The surface covered by the binder was a mostly helical patch of phosphoribosyl transferase/MT0597 from Planctomycetota, where nonpolar side chains lay among charged and polar ones. The binder was a 63-residue minibinder that met it with two helices. All structures and binding outcomes here were computed, and none was measured.

Target sequence: MNHHEITTVHRIGPKRLRAVLAVPESAVGLVIFAHGSDSSCVSPRNEHIASRLNQDGIATLLFDFLTGAESSERENSFKPPLLADRLMEVIAWTQQQNALNGLPVGLFGSGTGMAAVIVAAANQPIPLRAIVGRGGRTDLVSRWLEQVTVPTLFIVGELDHSLLIANQIAAHTVKGESRFQVINGASHLFSEAGKLSEVAEIAAEWFVTHLDATAPTSVPPG

Starting binder: SSSEEKEEIEIELEILLFLYKFLSKEFPKDKKNNGKPSKFQIKIMIMIIFALIVLIKKIKKMQ

Modelled complex:
Amino acid sequence: MNHHEITTVHRIGPKRLRAVLAVPESAVGLVIFAHGSDSSCVSPRNEHIASRLNQDGIATLLFDFLTGAESSERENSFKPPLLADRLMEVIAWTQQQNALNGLPVGLFGSGTGMAAVIVAAANQPIPLRAIVGRGGRTDLVSRWLEQVTVPTLFIVGELDHSLLIANQIAAHTVKGESRFQVINGASHLFSEAGKLSEVAEIAAEWFVTHLDATAPTSVPPG
Amino acid sequence: SSSEEKEEIEIELEILLFLYKFLSKEFPKDKKNNGKPSKFQIKIMIMIIFALIVLIKKIKKMQ
Repeated sequence: MNHHEITTVHRIGPKRLRAVLAVPESAVGLVIFAHGSDSSCVSPRNEHIASRLNQDGIATLLFDFLTGAESSERENSFKPPLLADRLMEVIAWTQQQNALNGLPVGLFGSGTGMAAVIVAAANQPIPLRAIVGRGGRTDLVSRWLEQVTVPTLFIVGELDHSLLIANQIAAHTVKGESRFQVINGASHLFSEAGKLSEVAEIAAEWFVTHLDATAPTSVPPG
Repeated sequence: SSSEEKEEIEIELEILLFLYKFLSKEFPKDKKNNGKPSKFQIKIMIMIIFALIVLIKKIKKMQ
């Protein structure tokens, strides 16, 4: 039997940010996607990864950080505290939805979206279970890294030289379980054949492990 | 395109120089190592230098 998800479109918060929610039958967790600076809630790369997570019974929410007017000013996409406020509004919204409340929550961030994820996780708006970053701009949020205790997987392309270093530092700095994963032959967008699918598989494994309601509560490495 | 390539190089350089300055500031604050860098910090600094060398080669190739 194939799994089927129900997809709905929403407008979230005072700014009525666009969002796409996919809820599989008998969802076991929720992952919220924080898009990068040149992306949106309809990112083909994020949709590819979200579809893979849906196959494991994980509900997915893709949303826009910014209104159309706000995104026309490019600098807004590089303000991690602003983006984190929008992500926290979206997280709060999910807690008010009957289909979603009670699900363990994880975050997936790419590029500047990962910067927003880090700031939001440092504020701990709810008990987050898991974070995955894909080519994350962790350099923009170095001062928040020590406050992150959520289990975090940092995925970076081998050819993404500067972020390879930045994310290795981030994985060393966070205070929870961390894993640093390099994808050989991949650039920043993972556009090379098979590389985005590798990201999706590794991300799915991380979320399945850490969104399991019966899994032990994570503790900082001693 | 050469314009996109130049922008990407400039961003990468900006990130690497930020990381170098960030790590350099952390060395004086680490009293546990008597102000000396840790093995991890040394490894990262070497990686930054190597990445800068690669980036400089890219810039020369564009000229």

At the outset, binder helix 1 lay against target R137, D139, S142, S162, L163, I165 and A166, while helix 2 covered target I165, Q168, I169 and H172. Each step made one or more substitutions in the running best, initially this starting binder.

The first step was F40M, I44S and A51F in helix 2: a far worse binder, by prediction. Binder F40 had rested on target Q168, I169 and H172, I44 on I165, Q168 and I169, and A51 had only grazed I165. The variant could not be placed reliably. Losing nonpolar cover over this target helix was a plausible cause, though no single substitution could be blamed.

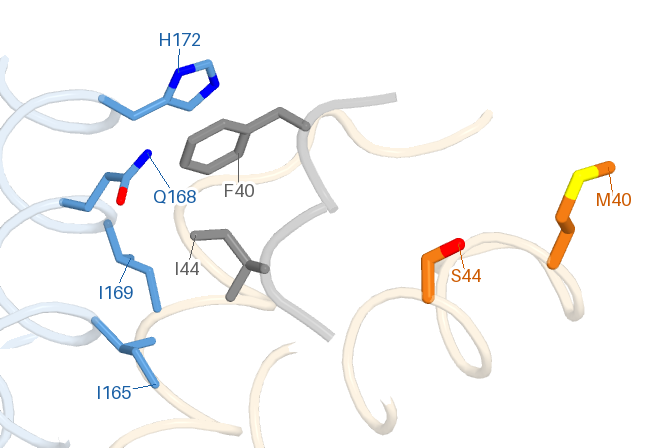
F40M and I44S laid onto the earlier pose near target I165, Q168, I169 and H172, with old side chains gray, new ones orange and target residues blue. The close-ups each come from a single predicted structure, whose polar contacts are dashed; the text follows the consensus of the predictions, so the two can differ.

When I15Y was introduced into helix 1, predicted binding declined sharply. Binder I15 had nestled among target R137, D139, S162 and L163, and with tyrosine no dependable pose emerged. The ring may have been too large for that space.

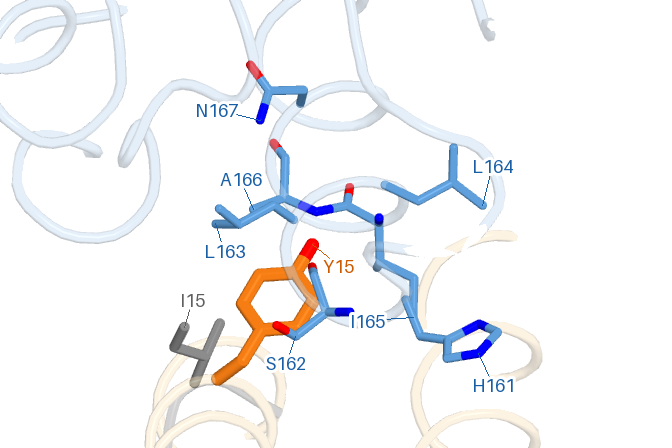
I15Y laid onto the earlier pose, beside target H161 through N167.

Our calculations indicated that F18N, in helix 1, favored complex formation. The phenylalanine had simply leaned on target D139, whereas asparagine kept that contact and added a hydrogen bond. An amide probably suited the carboxylate better than a nonpolar ring did. Binder E14 also gained a salt bridge to target R137, while binder L19 reached D139 and F22 reached I169. This variant became the running best.

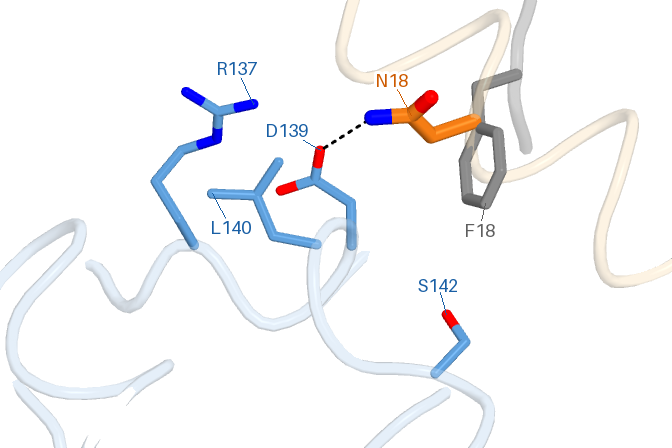
F18N with target R137, D139, L140 and S142.

With I11E in helix 1, the binder was predicted to hold the target about as before. The isoleucine had hardly reached target R137, and glutamate formed a salt bridge with it. However, the bridge from binder E7 to target R74 disappeared, perhaps cancelling the gain. The substitution was not kept.

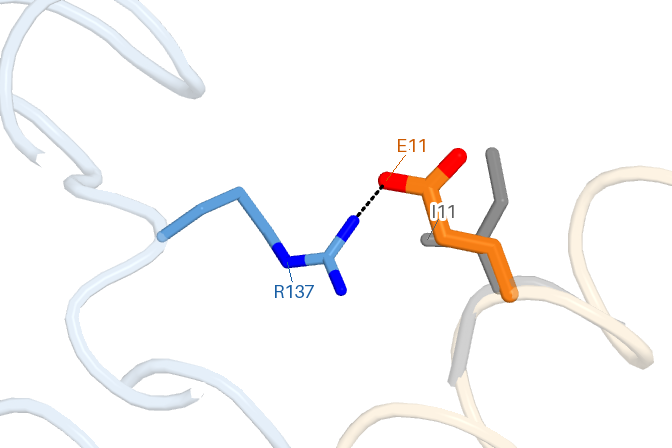
I11E with target R137.

Making I15T in this binder sent predicted binding down. Threonine still touched target D139 and S162 but lost the isoleucine's contacts with R137 and L163. The smaller, more polar side chain seemed to fill the site less well in this setting, and I15 stayed.

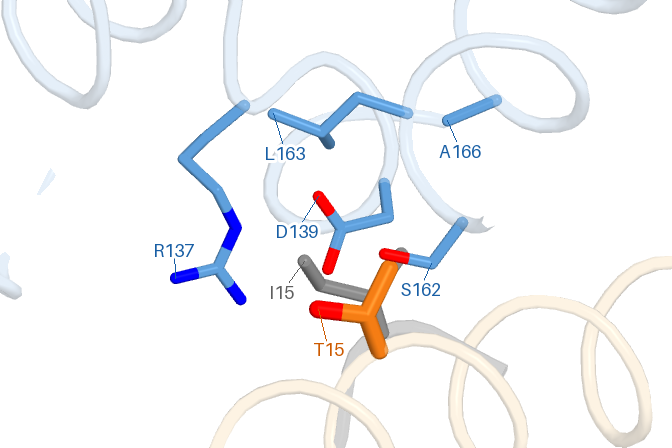
I15T with target R137, D139, S162, L163 and A166.

According to the structural model, F22L in helix 1 left binding essentially unaffected. Leucine retained the ring's contact with target S142 but not with I169. Elsewhere, binder K43 gained a hydrogen bond to target Q168, and binder N18 sat less snugly on D139. These shifts may have balanced, and the running best kept F22.

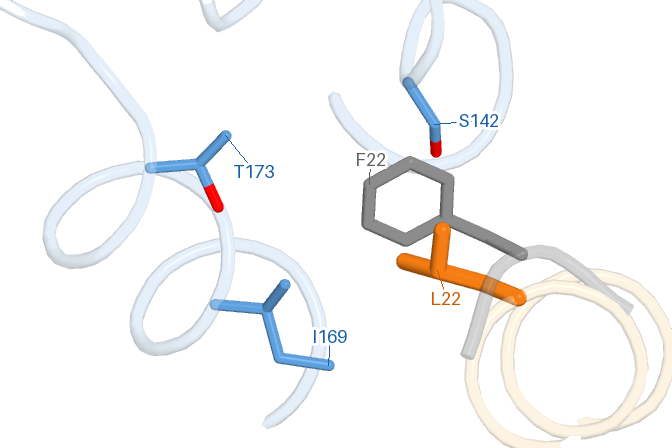
F22L with target S142, I169 and T173.

Next came I15E with F22M: a much weaker predicted binder. No trustworthy pose was found to replace the contacts of binder I15 around target D139 and L163, or of F22 with S142 and I169. A glutamate so near the target's D139 could have been repelled, but its effect was not separated from the methionine's.

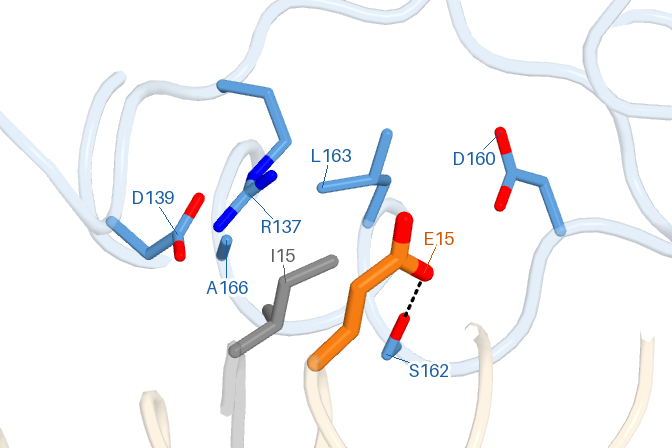
I15E with target R137, D139, D160, S162, L163 and A166.

When E12D, E14A and L16I entered helix 1 together, modelled binding fell steeply. Binder E12 had brushed target S162, L16 had rested against it, and E14 had paired with R137. The variant's placement was uncertain. Alanine could not keep the salt bridge, although the shorter aspartate or the helix-disfavoring branch of isoleucine might also have mattered.

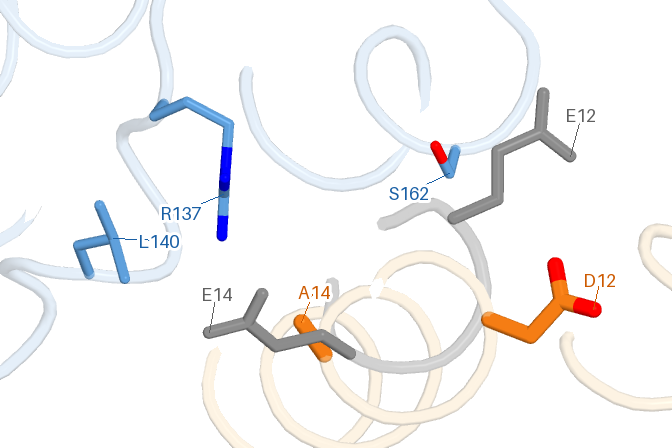
E14A and E12D laid onto the earlier pose, with target R137, L140 and S162.

The calculations indicated that E14D, F22L and A51D together disfavored complex formation. Binder D14 preserved the bridge to target R137 but brought its negative charge near D139, and binder E7 likewise approached target D38. L22 maintained contact with target S142 and I169. D51, replacing an alanine that scarcely met target I165, lay against H161 and hydrogen-bonded to the S162 backbone. Since F22L alone had been neutral, suspicion fell on the aspartates, with repulsion possibly outweighing the new contacts. The set was dropped.

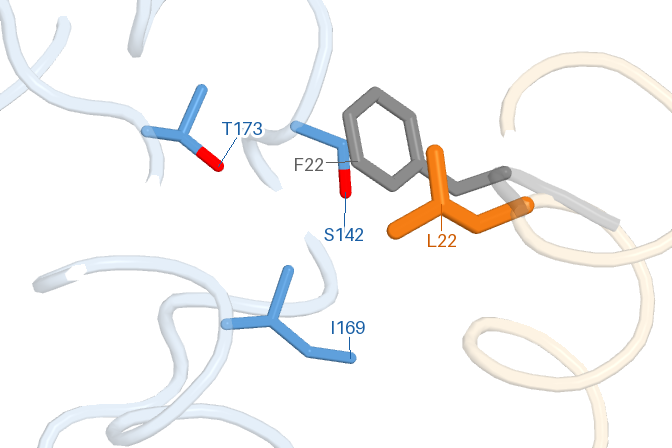
F22L with target S142, I169 and T173.

Once I15N, L19Y and M47L were made, the binder was expected to bind far more loosely. Besides the I15 site, these disturbed binder L19, which had covered target D139, I165 and A166, and M47 of helix 2, which had touched I165. No reliable complex resulted. A polar residue at 15 and extra bulk at 19 were both candidate causes.

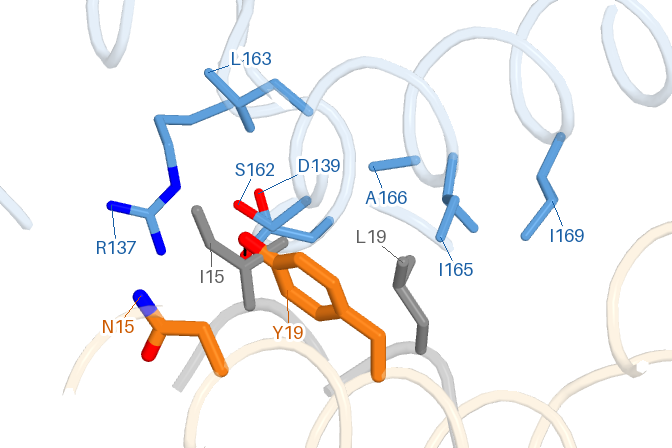
L19Y and I15N with target R137, D139, S162, L163, I165, A166 and I169.

Making I15A drove predicted binding far down. Alanine only skimmed target R137, D139, S162 and L163, all of which isoleucine had pressed against. A new contact between binder M47 and target Q168 evidently did not compensate. Alongside tyrosine and threonine, this suggested that position 15 needed a side chain of closely matched size.

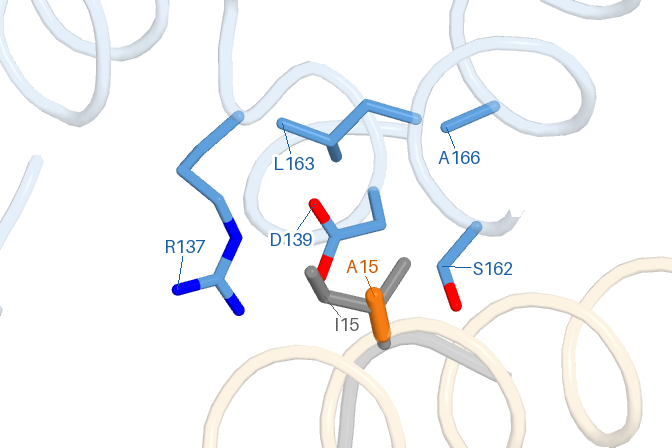
I15A with target R137, D139, S162, L163 and A166.

According to the model, F40L in helix 2 decreased binding. In the running best, the ring had spanned target I169 and H172, but leucine reached only H172. The broader aromatic face was probably needed to cover both, and F40 was retained.

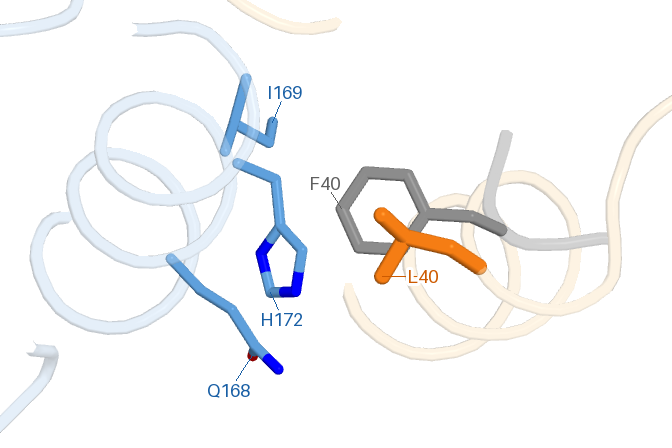
F40L with target Q168, I169 and H172.

The next step combined K21E, M47K and A51L: a better binder, as modelled. Position 21 of binder helix 1 had no lasting target contact with either charge. In helix 2, K47 lay on target I165 as methionine had, presumably through its hydrocarbon stem. L51 settled against target H161 and I165, where alanine had fallen short. That added packing was the most visible explanation, though it was never tested alone. All three substitutions entered the running best.

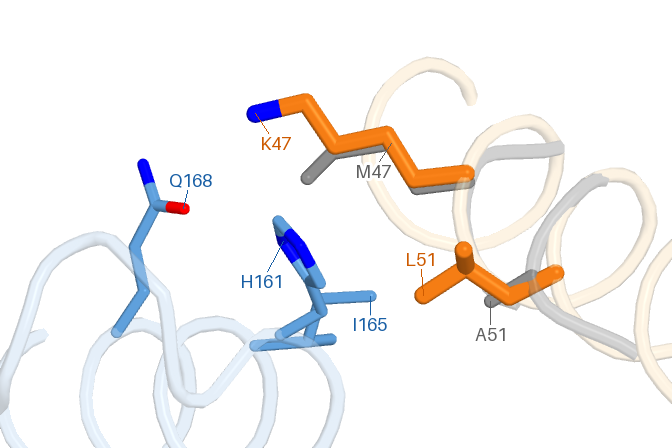
M47K and A51L with target H161, I165 and Q168.

When L16M and I44M were introduced, computed binding improved. In helix 1, M16 kept the leucine's contact with target S162 and extended to I165. In helix 2, M44 gave up I165 but stayed on Q168 and I169. The binder's loop also engaged, with P28 against target E146 and T173 and D30 salt-bridged to K175, while binder E26 no longer crowded the like charge of E146. The flexible methionines may have allowed a better overall seating, and both were carried forward.

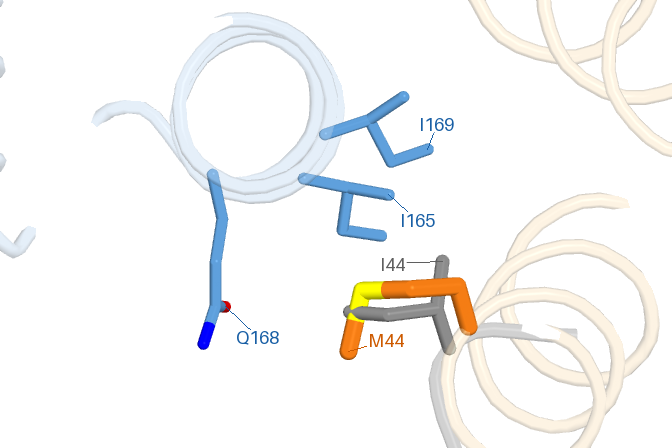
I44M with target I165, Q168 and I169.

Our calculations indicated that E26I, near the end of helix 1, strongly disfavored complex formation. The glutamate had made only a glancing contact with target R143, yet the variant had no convincing pose. The contacts did not explain so large a loss.

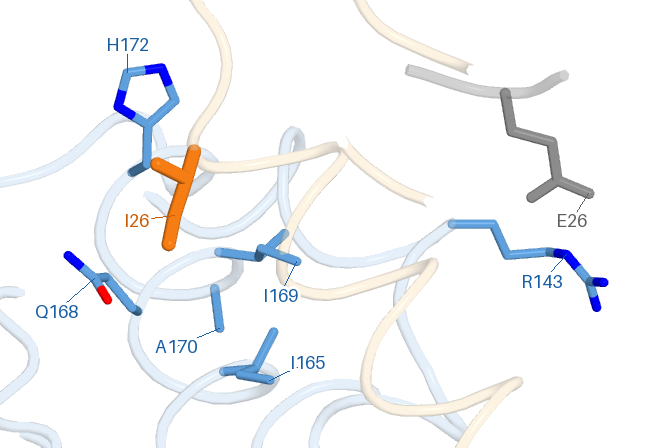
E26I laid onto the earlier pose, with target R143, I165, Q168, I169, A170 and H172.

Once I11E, I15T and L19A were combined, the binder was predicted to bind much as before. Binder E11 again bridged to target R137. T15 lost L163 but hydrogen-bonded to R137 and stayed against D139 and S162. A19 surrendered the leucine's packing on target D139, I165, A166 and I169, just grazing the last. Binder F22 and F27 picked up target T173 and H172, respectively. The gains may have offset the lost packing, and the running best was unchanged.

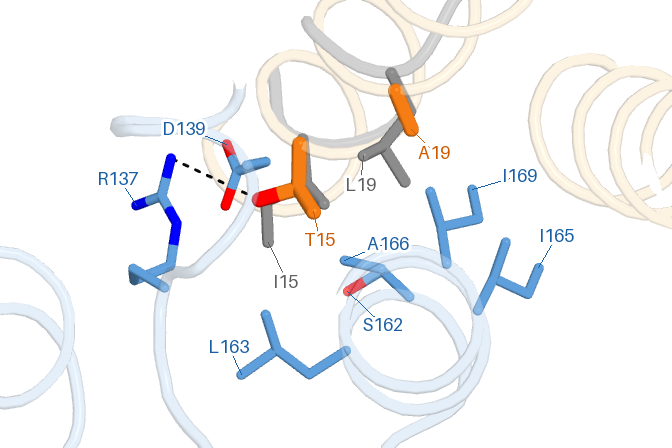
I15T and L19A with target R137, D139, S162, L163, I165, A166 and I169.

With I15T and M62L made together, predicted binding stayed put. Position 62, at the end of binder helix 2, had no persistent target contact before or after. T15 again lost target L163, kept D139 and S162, and hydrogen-bonded to R137. That bond had been absent when I15T alone lowered predicted binding, which might explain the tolerance here. Neither substitution was kept.

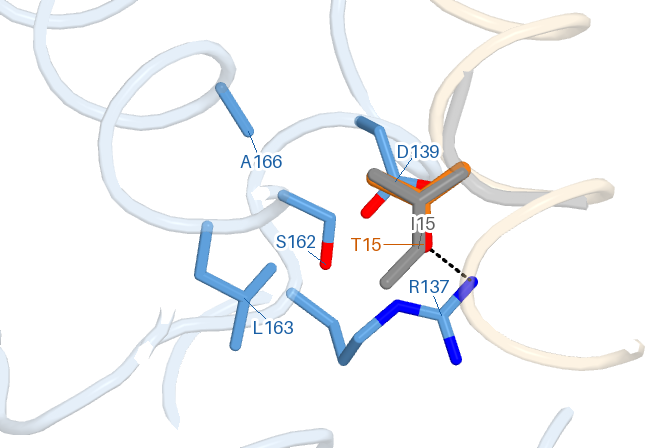
I15T with target R137, D139, S162, L163 and A166.

The overall best design carried L16M, F18N, K21E, I44M, M47K and A51L. It was predicted to bind far better than the starting binder, with a confidently modelled interface.

Final binder: SSSEEKEEIEIELEIMLNLYEFLSKEFPKDKKNNGKPSKFQIKMMIKIIFLLIVLIKKIKKMQ

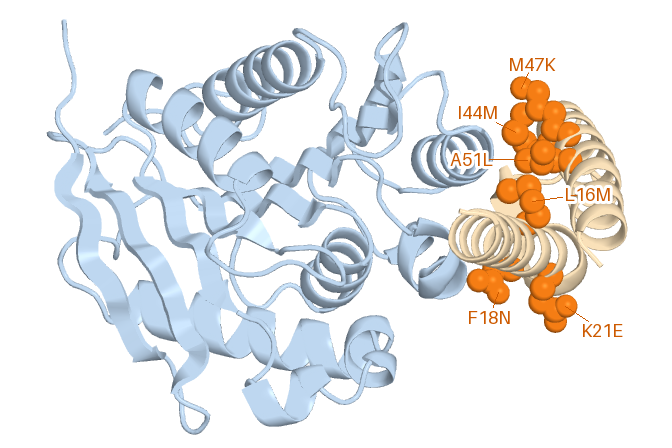
The final complex, with the target pale blue, the binder pale orange and side chains that differ from the start as orange spheres.

For this target, the predictions favored nonpolar cover along the helix bearing H161, I165, Q168, I169 and H172, supplied by binder M16, L19, F22, F40, M44, I48, L51 and the stem of K47. Position 40 did better with phenylalanine than leucine, whereas 22 accepted either. Binder position 15, among target R137, D139, S162 and L163, was best served by isoleucine, with threonine tolerated only in later variants where it hydrogen-bonded to R137. The charged edge suited polar partners: binder N18 for target D139, and acidic E14, E7 and D30 for target R137, R74 and K175. The predictions argued against tyrosine or alanine at 15, leucine at 40 and isoleucine at 26, and, less certainly, against stripping nonpolar bulk from 44 or crowding target D139 with negative charge.